User: The target is a probable molybdenum cofactor guanylyltransferase from unclassified Acidobacteriota.

Target sequence: MADSCSAAILAGGAATRFGGRDKSALTIGGRTILERQIEVLSLVADEVLVVREDLVPGCGPLGGLHTALTRARGRAVFVVACDMPYVEAPLVRHLVDLSRDADIVVPCTEDGYHPLCAVYSRACLDAVSRRLAERRLKMTDLFSDVRVRVVRAREIDAFGDRHRLLANVNTPADYAGLEALQGHKL

Starting binder: DEREELKRLIRAIFSFLRTRRRGGRRARRARRAMRSIRRYTIDDDDVDEETLRAILRVALRLYRKFLRRQ

Here is the predicted structure of the unmutated complex.
Amino acid sequence: MADSCSAAILAGGAATRFGGRDKSALTIGGRTILERQIEVLSLVADEVLVVREDLVPGCGPLGGLHTALTRARGRAVFVVACDMPYVEAPLVRHLVDLSRDADIVVPCTEDGYHPLCAVYSRACLDAVSRRLAERRLKMTDLFSDVRVRVVRAREIDAFGDRHRLLANVNTPADYAGLEALQGHKL
Amino acid sequence: DEREELKRLIRAIFSFLRTRRRGGRRARRARRAMRSIRRYTIDDDDVDEETLRAILRVALRLYRKFLRRQ
Repeated sequence: MADSCSAAILAGGAATRFGGRDKSALTIGGRTILERQIEVLSLVADEVLVVREDLVPGCGPLGGLHTALTRARGRAVFVVACDMPYVEAPLVRHLVDLSRDADIVVPCTEDGYHPLCAVYSRACLDAVSRRLAERRLKMTDLFSDVRVRVVRAREIDAFGDRHRLLANVNTPADYAGLEALQGHKL
Repeated sequence: DEREELKRLIRAIFSFLRTRRRGGRRARRARRAMRSIRRYTIDDDDVDEETLRAILRVALRLYRKFLRRQ
């Protein structure tokens, strides 16, 4: 099994809705978040998945991760939340490269860990499945089960502004704020 | 069915890009990118309309950005 990589966008559950609409359908610069993410991931992964419904429902982000790991064909799976419109291909490529030497590659900044912008090996599937069965659903608890490579803010800064790269956009106000900062720099 | 129309359009773009074998690095990147999203164009009955619209828009952008300029 070569160095194949899948990417999965977690786009399911009630938390992905915005006023009754899919958050990934929110537009930024004439493109939906989903469009932006699919395009970026298509440049770095051998396979792109959009996960709408979890195989084991009602288990939060861990359920989405389980579904992604179950359905993906790659040895490593980059997993991203559907509300992160500014993730860029060079950053993803870096995380995937590091996954050759770790079971999880996860950013950790002043905001904490970003487990839904991270690479998971398929070797994590057993640990994830066990935690789902035991209803121990906290994502970061998985880190004690496997080898974890933590990617610090300084590493992320090599790829751009980390606050933008790792931003979650949940409201039109979030989007407007991020676009105003970008426009000021131009 | 709007989903079936979207799938047909996406398949047409893929077919068109496959017949254009010219182009160096940009063409190879575009074809690789198209393969990564190919899963949704053939037989995935579970794909929702919003995802298909996103895939169609990405396919069109890849075509324009990487192949037409060269």

Advisor: All structures and binding effects discussed here are computed predictions, not measurements.

User: What does the first step, E50I with R61K in the binder's third helix, do?

Advisor: Predicted affinity holds about level, so the starting design remains the current lead. I50 escapes repulsion from the target's D22 but gives up a salt bridge to its R52, changes that may cancel. K61 preserves the salt bridge to target E39.

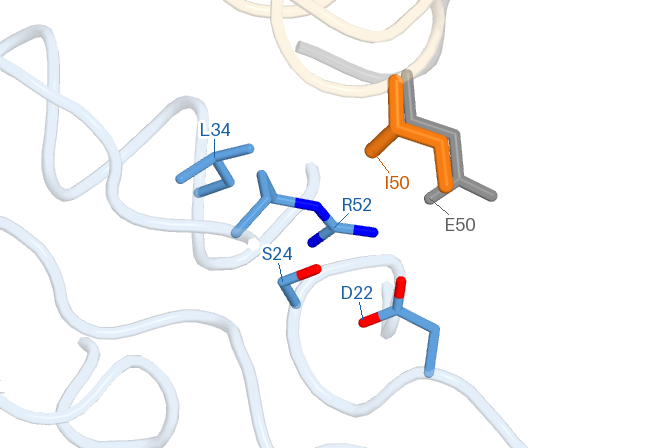
E50I beside target D22, S24, L34 and R52, with the old side chain gray, the new one orange and target residues blue. These views use one predicted model apiece and draw its polar contacts as dashes; the text goes by what most predictions agree on, which may be fewer bonds.

User: What about R29M and Y40W in the second helix?

Advisor: The score hardly moves, and neither is kept. Position 29 has little contact either way. W40 rests on the target's L49 as tyrosine does, but lacks the hydrogen bond to the backbone of target V50.

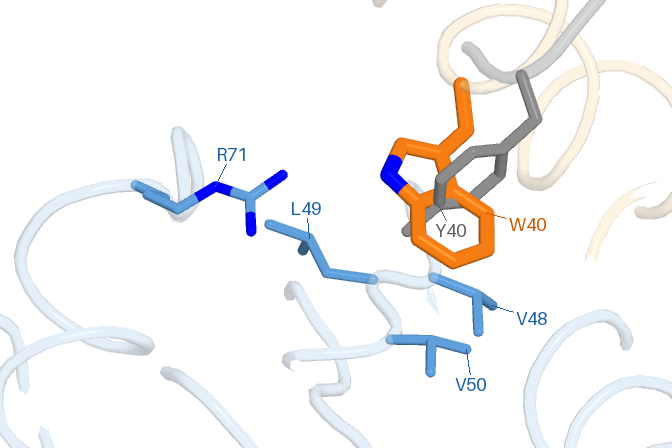
Y40W with target V48, L49, V50 and R71.

User: And S36D with R57H?

Advisor: Predicted affinity falls sharply, and no reliable bound structure emerges. In the current lead, S36 lies against the target's D46 and E47, where another acid would probably be repelled. Histidine could also forfeit R57's salt bridge to target E35, so either replacement may be responsible.

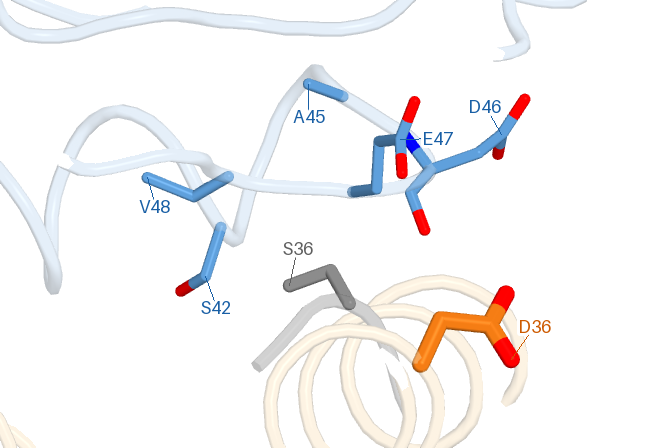
S36D with target S42, D46, E47 and V48.

User: How do S36T, V58L and R61D fare?

Advisor: They are far inferior by the score, with the binder's placement uncertain. D61 puts an acid where arginine pairs with the target's E39, and leucine may fit poorly where V58 nestles among target E35, I38 and E39. Threonine's own effect cannot be separated out.

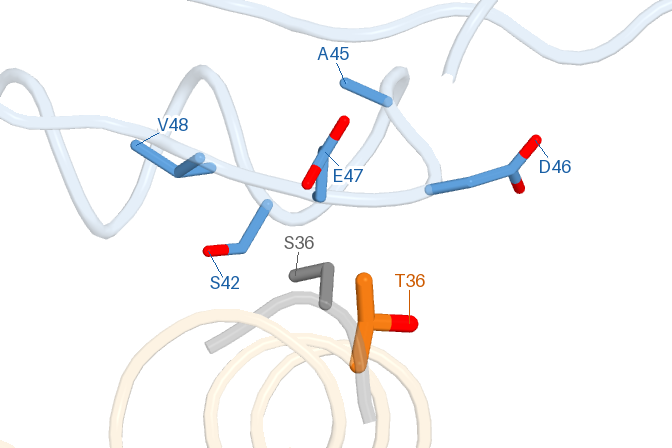
S36T with target S42, D46, E47 and V48.

User: What happens with A54L and F66Y?

Advisor: Predicted affinity falls a long way, and the model cannot settle on a complex. A54 sits against the target's L34 and E35, perhaps leaving no room for leucine. Y66 adds a polar hydroxyl to a ring that contacts target L43, which could also cost something.

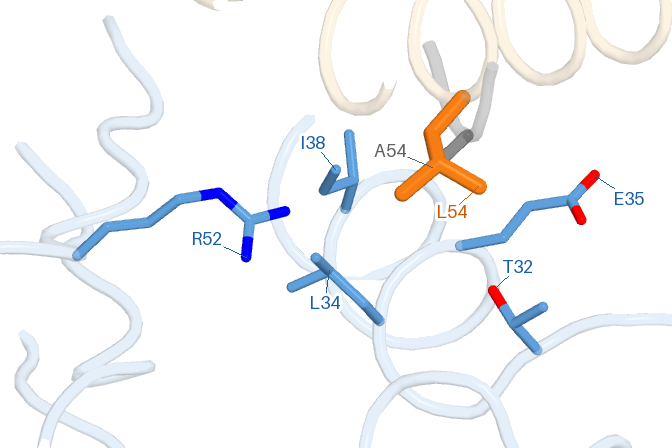
A54L with target L34, E35 and I38.

User: What do A33Q and S36F give?

Advisor: The pair is inferior by the score. Q33 gains hydrogen bonds to the target's S42 and E39 backbone. However, F36 touches only target S42, losing serine's contacts with D46 and E47 and its hydrogen bonds to the S42 and V48 backbones. The ring may be too bulky to sit close.

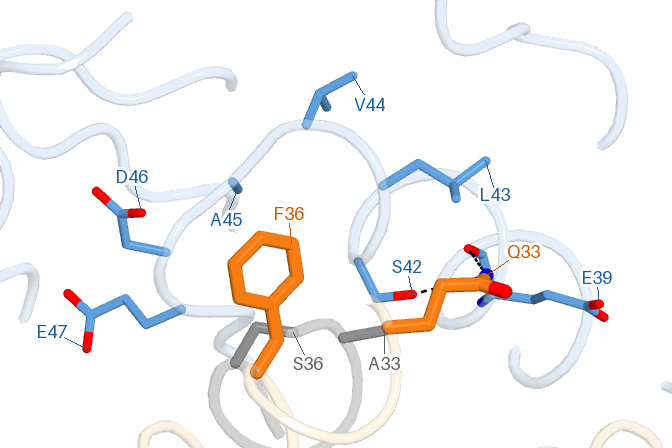
S36F and A33Q with target E39, S42, L43, D46 and E47.

User: How about Y40H with V58I?

Advisor: Predicted affinity falls. H40 still contacts the target's L49, but hydrogen-bonds to E47 instead of the V50 backbone. I58 keeps valine's neighbors. A more polar ring may suit this partly hydrophobic strand less well, though isoleucine's extra bulk could matter too.

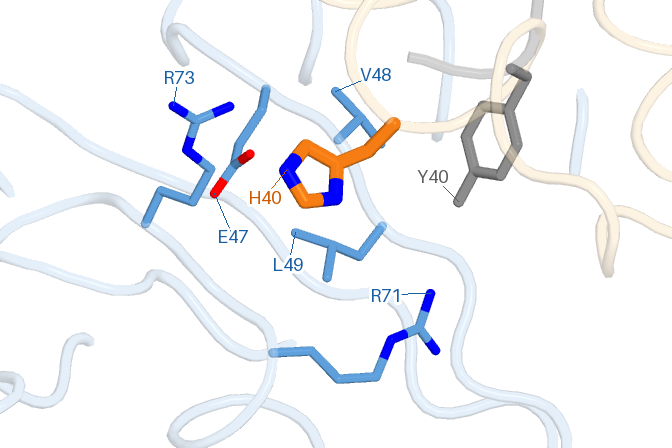
Y40H with target E47, V48 and L49, the old binder laid onto the new pose.

User: What comes of A33H and D48Y?

Advisor: This variant is much inferior by the score and has no dependable docking arrangement. Tyrosine removes the charge that pairs the binder's loop with the target's R52, while histidine may crowd the spot where A33 meets target S42. So far, no replacement is carried forward.

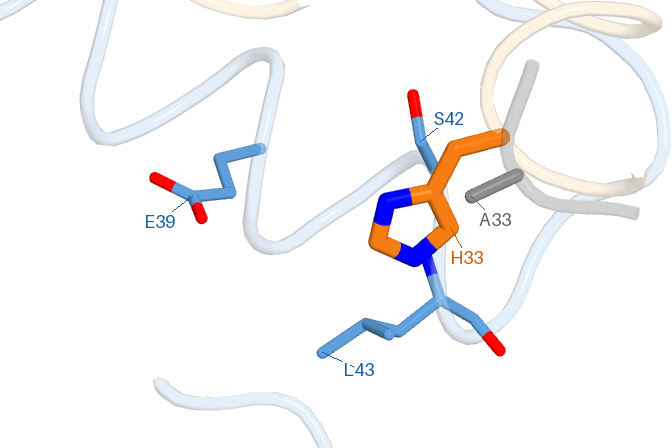
A33H with target E39, S42 and L43.

User: And A30L with E50Y?

Advisor: Predicted affinity rises, making this the current lead. Y50 lies against the target's L34 and removes an acid near its D22, although R52 loses its bonds to binder positions 50 and 51. Isoleucine at 50 only grazes L34, so the ring's reach may help. L30 makes no lasting target contact, but could favor the helix.

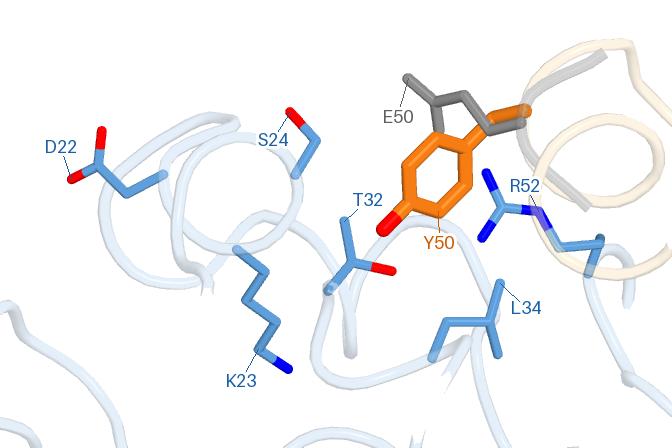
E50Y with target D22, S24, L34 and R52.

User: On that background, what do S36V and R57A do?

Advisor: They are superior by the score, and both join the current lead. V36 fits against the target's S42, D46, E47 and V48, while A57 still touches target E35. Elsewhere, binder I55 reaches target I38, and Y40 trades its L49 contact for a hydrogen bond to the V48 backbone. A compact nonpolar group plausibly suits position 36; similarly shaped threonine is polar, and its variant carries other suspect changes.

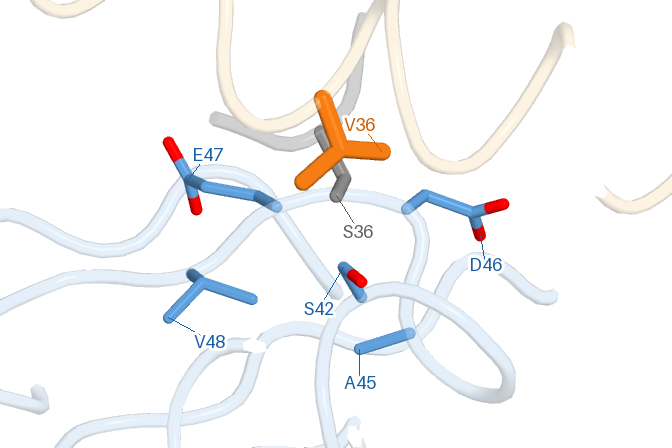
S36V with target S42, D46, E47 and V48.

User: What is the effect of T51S and A57K?

Advisor: Predicted affinity falls steeply. K57 adds a salt bridge to the target's E35, but S51 only brushes target V50, against which threonine packs, and binder I55 loses target I38. Threonine's methyl group may be worth more than an extra charge pair.

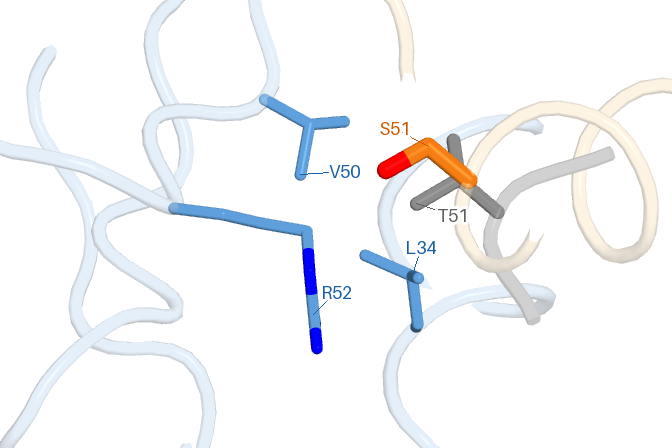
T51S with target L34, V50 and R52.

User: How do T19R, I37V and L60T compare?

Advisor: By the score, they are greatly inferior. V37 loses isoleucine's faint touch on the target's I38 and S42, and binder L62 leaves target E39. Positions 19 and 60 have no steady target contact, so the contacts explain little. Threonine, a poorer helix former than leucine, might unsettle the third helix.

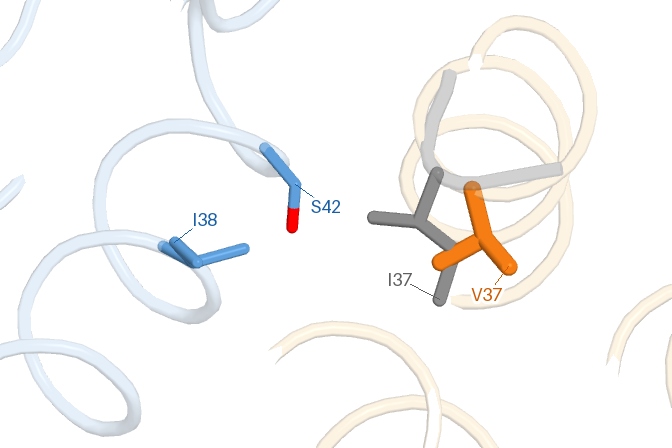
I37V with target I38 and S42.

User: What about R29G, V36G and Y40L?

Advisor: There is a large fall in predicted affinity. G36 loses nearly all of valine's packing on the target. L40 contacts target V48 and L49, replacing tyrosine's hydrogen bonds to the target backbone. The glycines may also loosen the second helix, so this says little about leucine alone.

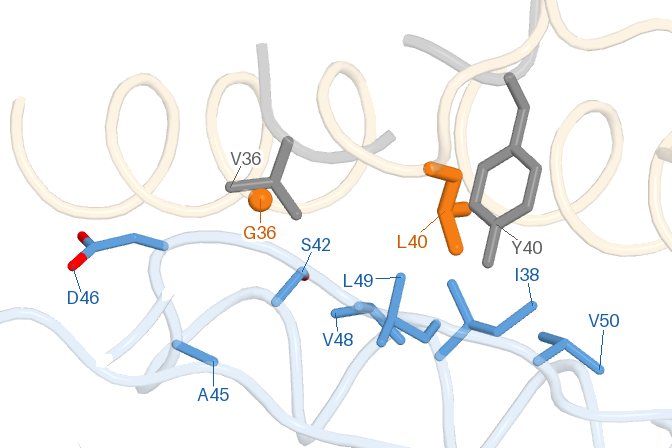
V36G and Y40L with target S42, D46, V48, L49 and V50.

User: And Y50H with R61K?

Advisor: The result is far inferior by the score, without a trustworthy bound structure. Y50 now only skims the target's D22 and L34, while R61 pairs with its E39. K61 is tolerated in the first step, which casts suspicion on histidine, but the background differs and the contacts leave the cause open.

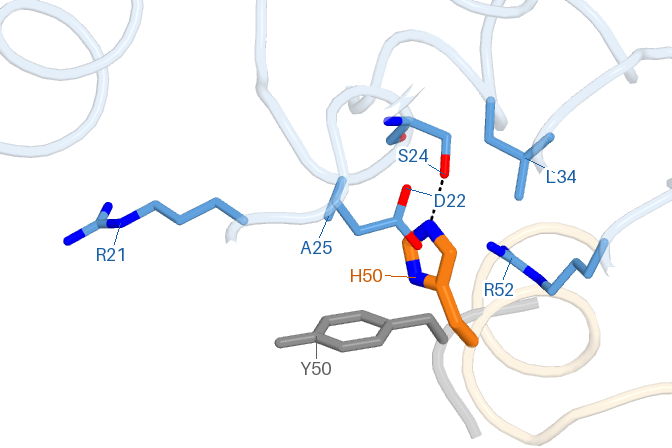
Y50H with target D22, S24, L34 and R52.

User: What follows from L30M and T51N?

Advisor: Predicted affinity falls heavily, and the binding position is unresolved. L30 has no stable target contact, whereas T51 rests on the target's V50. Asparagine, like serine, lacks threonine's methyl group, which may be the shared weakness, though neither is tested alone.

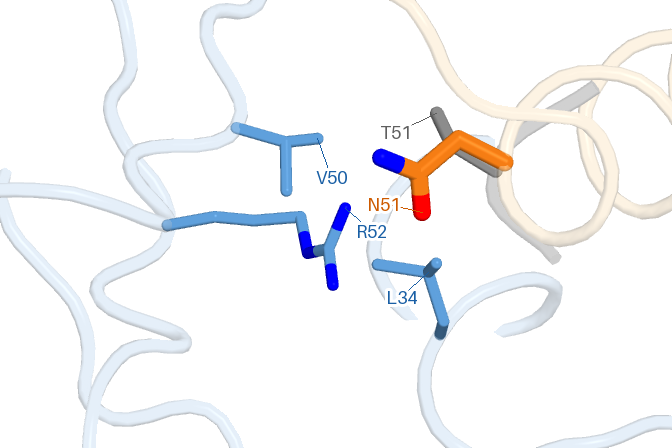
T51N with target L34, V50 and R52.

User: How does a step with L17M, Y40L and V47D turn out?

Advisor: Predicted affinity rises, and all three pass into the current lead. L40 settles against the target's hydrophobic I38, V48 and L49. In the loop, D47 forms a salt bridge with target R52, which also hydrogen-bonds to the backbone of binder D46. M17 stays off the interface. Both the packing and the charge pair may contribute, and leucine's different outcome here points to the glycines as the earlier problem.

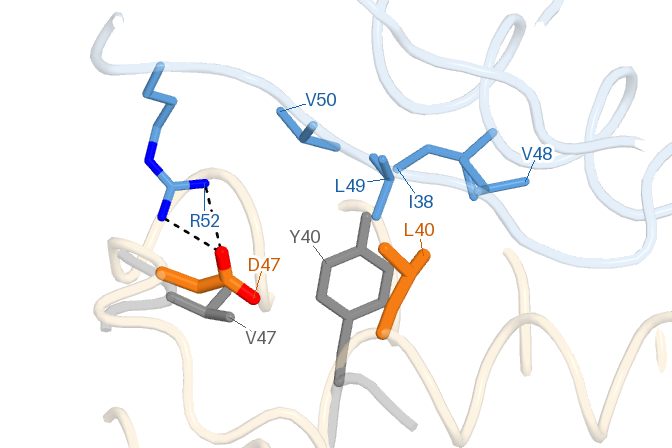
Y40L and V47D with target I38, V48, L49, V50 and R52.

User: What do T19R, I37V and D46A do?

Advisor: This version is superior by the score and becomes the current lead. R19 makes no steady contact, and V37 touches the target's S42 more lightly than isoleucine. With A46, target R52 switches to the backbone of binder D45 and also hydrogen-bonds to T51. Binder D43 loses both a repulsion from target E47 and a salt bridge to R73. The loop's rearrangement may explain the gain. Since T19R and I37V are tolerated here, L60T is the likelier cause of the earlier fall, although the backgrounds differ.

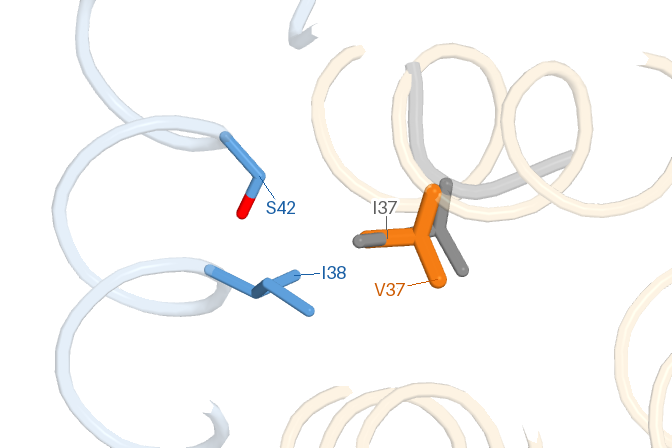
I37V with target I38 and S42.

User: Which design is best overall?

Advisor: That last one, which is far superior to the start by the score and has a confidently predicted interface. It carries L17M, T19R, A30L, S36V, I37V, Y40L, D46A, V47D, E50Y and R57A.

Final binder: DEREELKRLIRAIFSFMRRRRRGGRRARRLRRAMRVVRRLTIDDDADDEYTLRAILAVALRLYRKFLRRQ

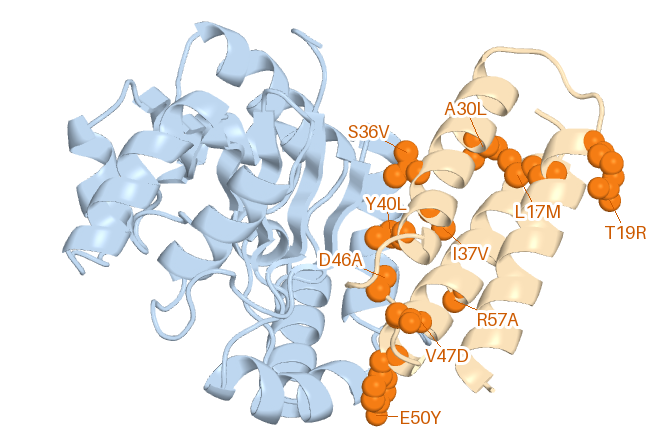
The final complex, with the target pale blue, the binder pale orange and side chains that differ from the start as orange spheres.

User: What does this target want from a binder?

Advisor: The predictions favor close packing by modest side chains, with complementary charges around it, though every replacement is judged in combination. On the second helix, that means alanine at 33 against target S42 and L43, valine at 36 against S42 and D46 to V48, and leucine at 40 against I38 and V48. On the third, it means threonine at 51 by target L34 and R52, alanine at 54 and 57 along E35, and valine at 58 against I38. Tyrosine at 50 accompanies a gain, but is not among the final contacts.

For charges, the predictions favor binder R32 opposite target D46, R61 and K65 opposite E39, and loop acids opposite the target's arginines: D45 with R71 and D48 with R52.

They disfavor variants with an acid, glycine or large ring at 36, serine or asparagine at 51, larger residues at 33, 54 or 58, an acid at 61, or no acid at 48. Replacements that may weaken the helices also appear risky, even away from the interface.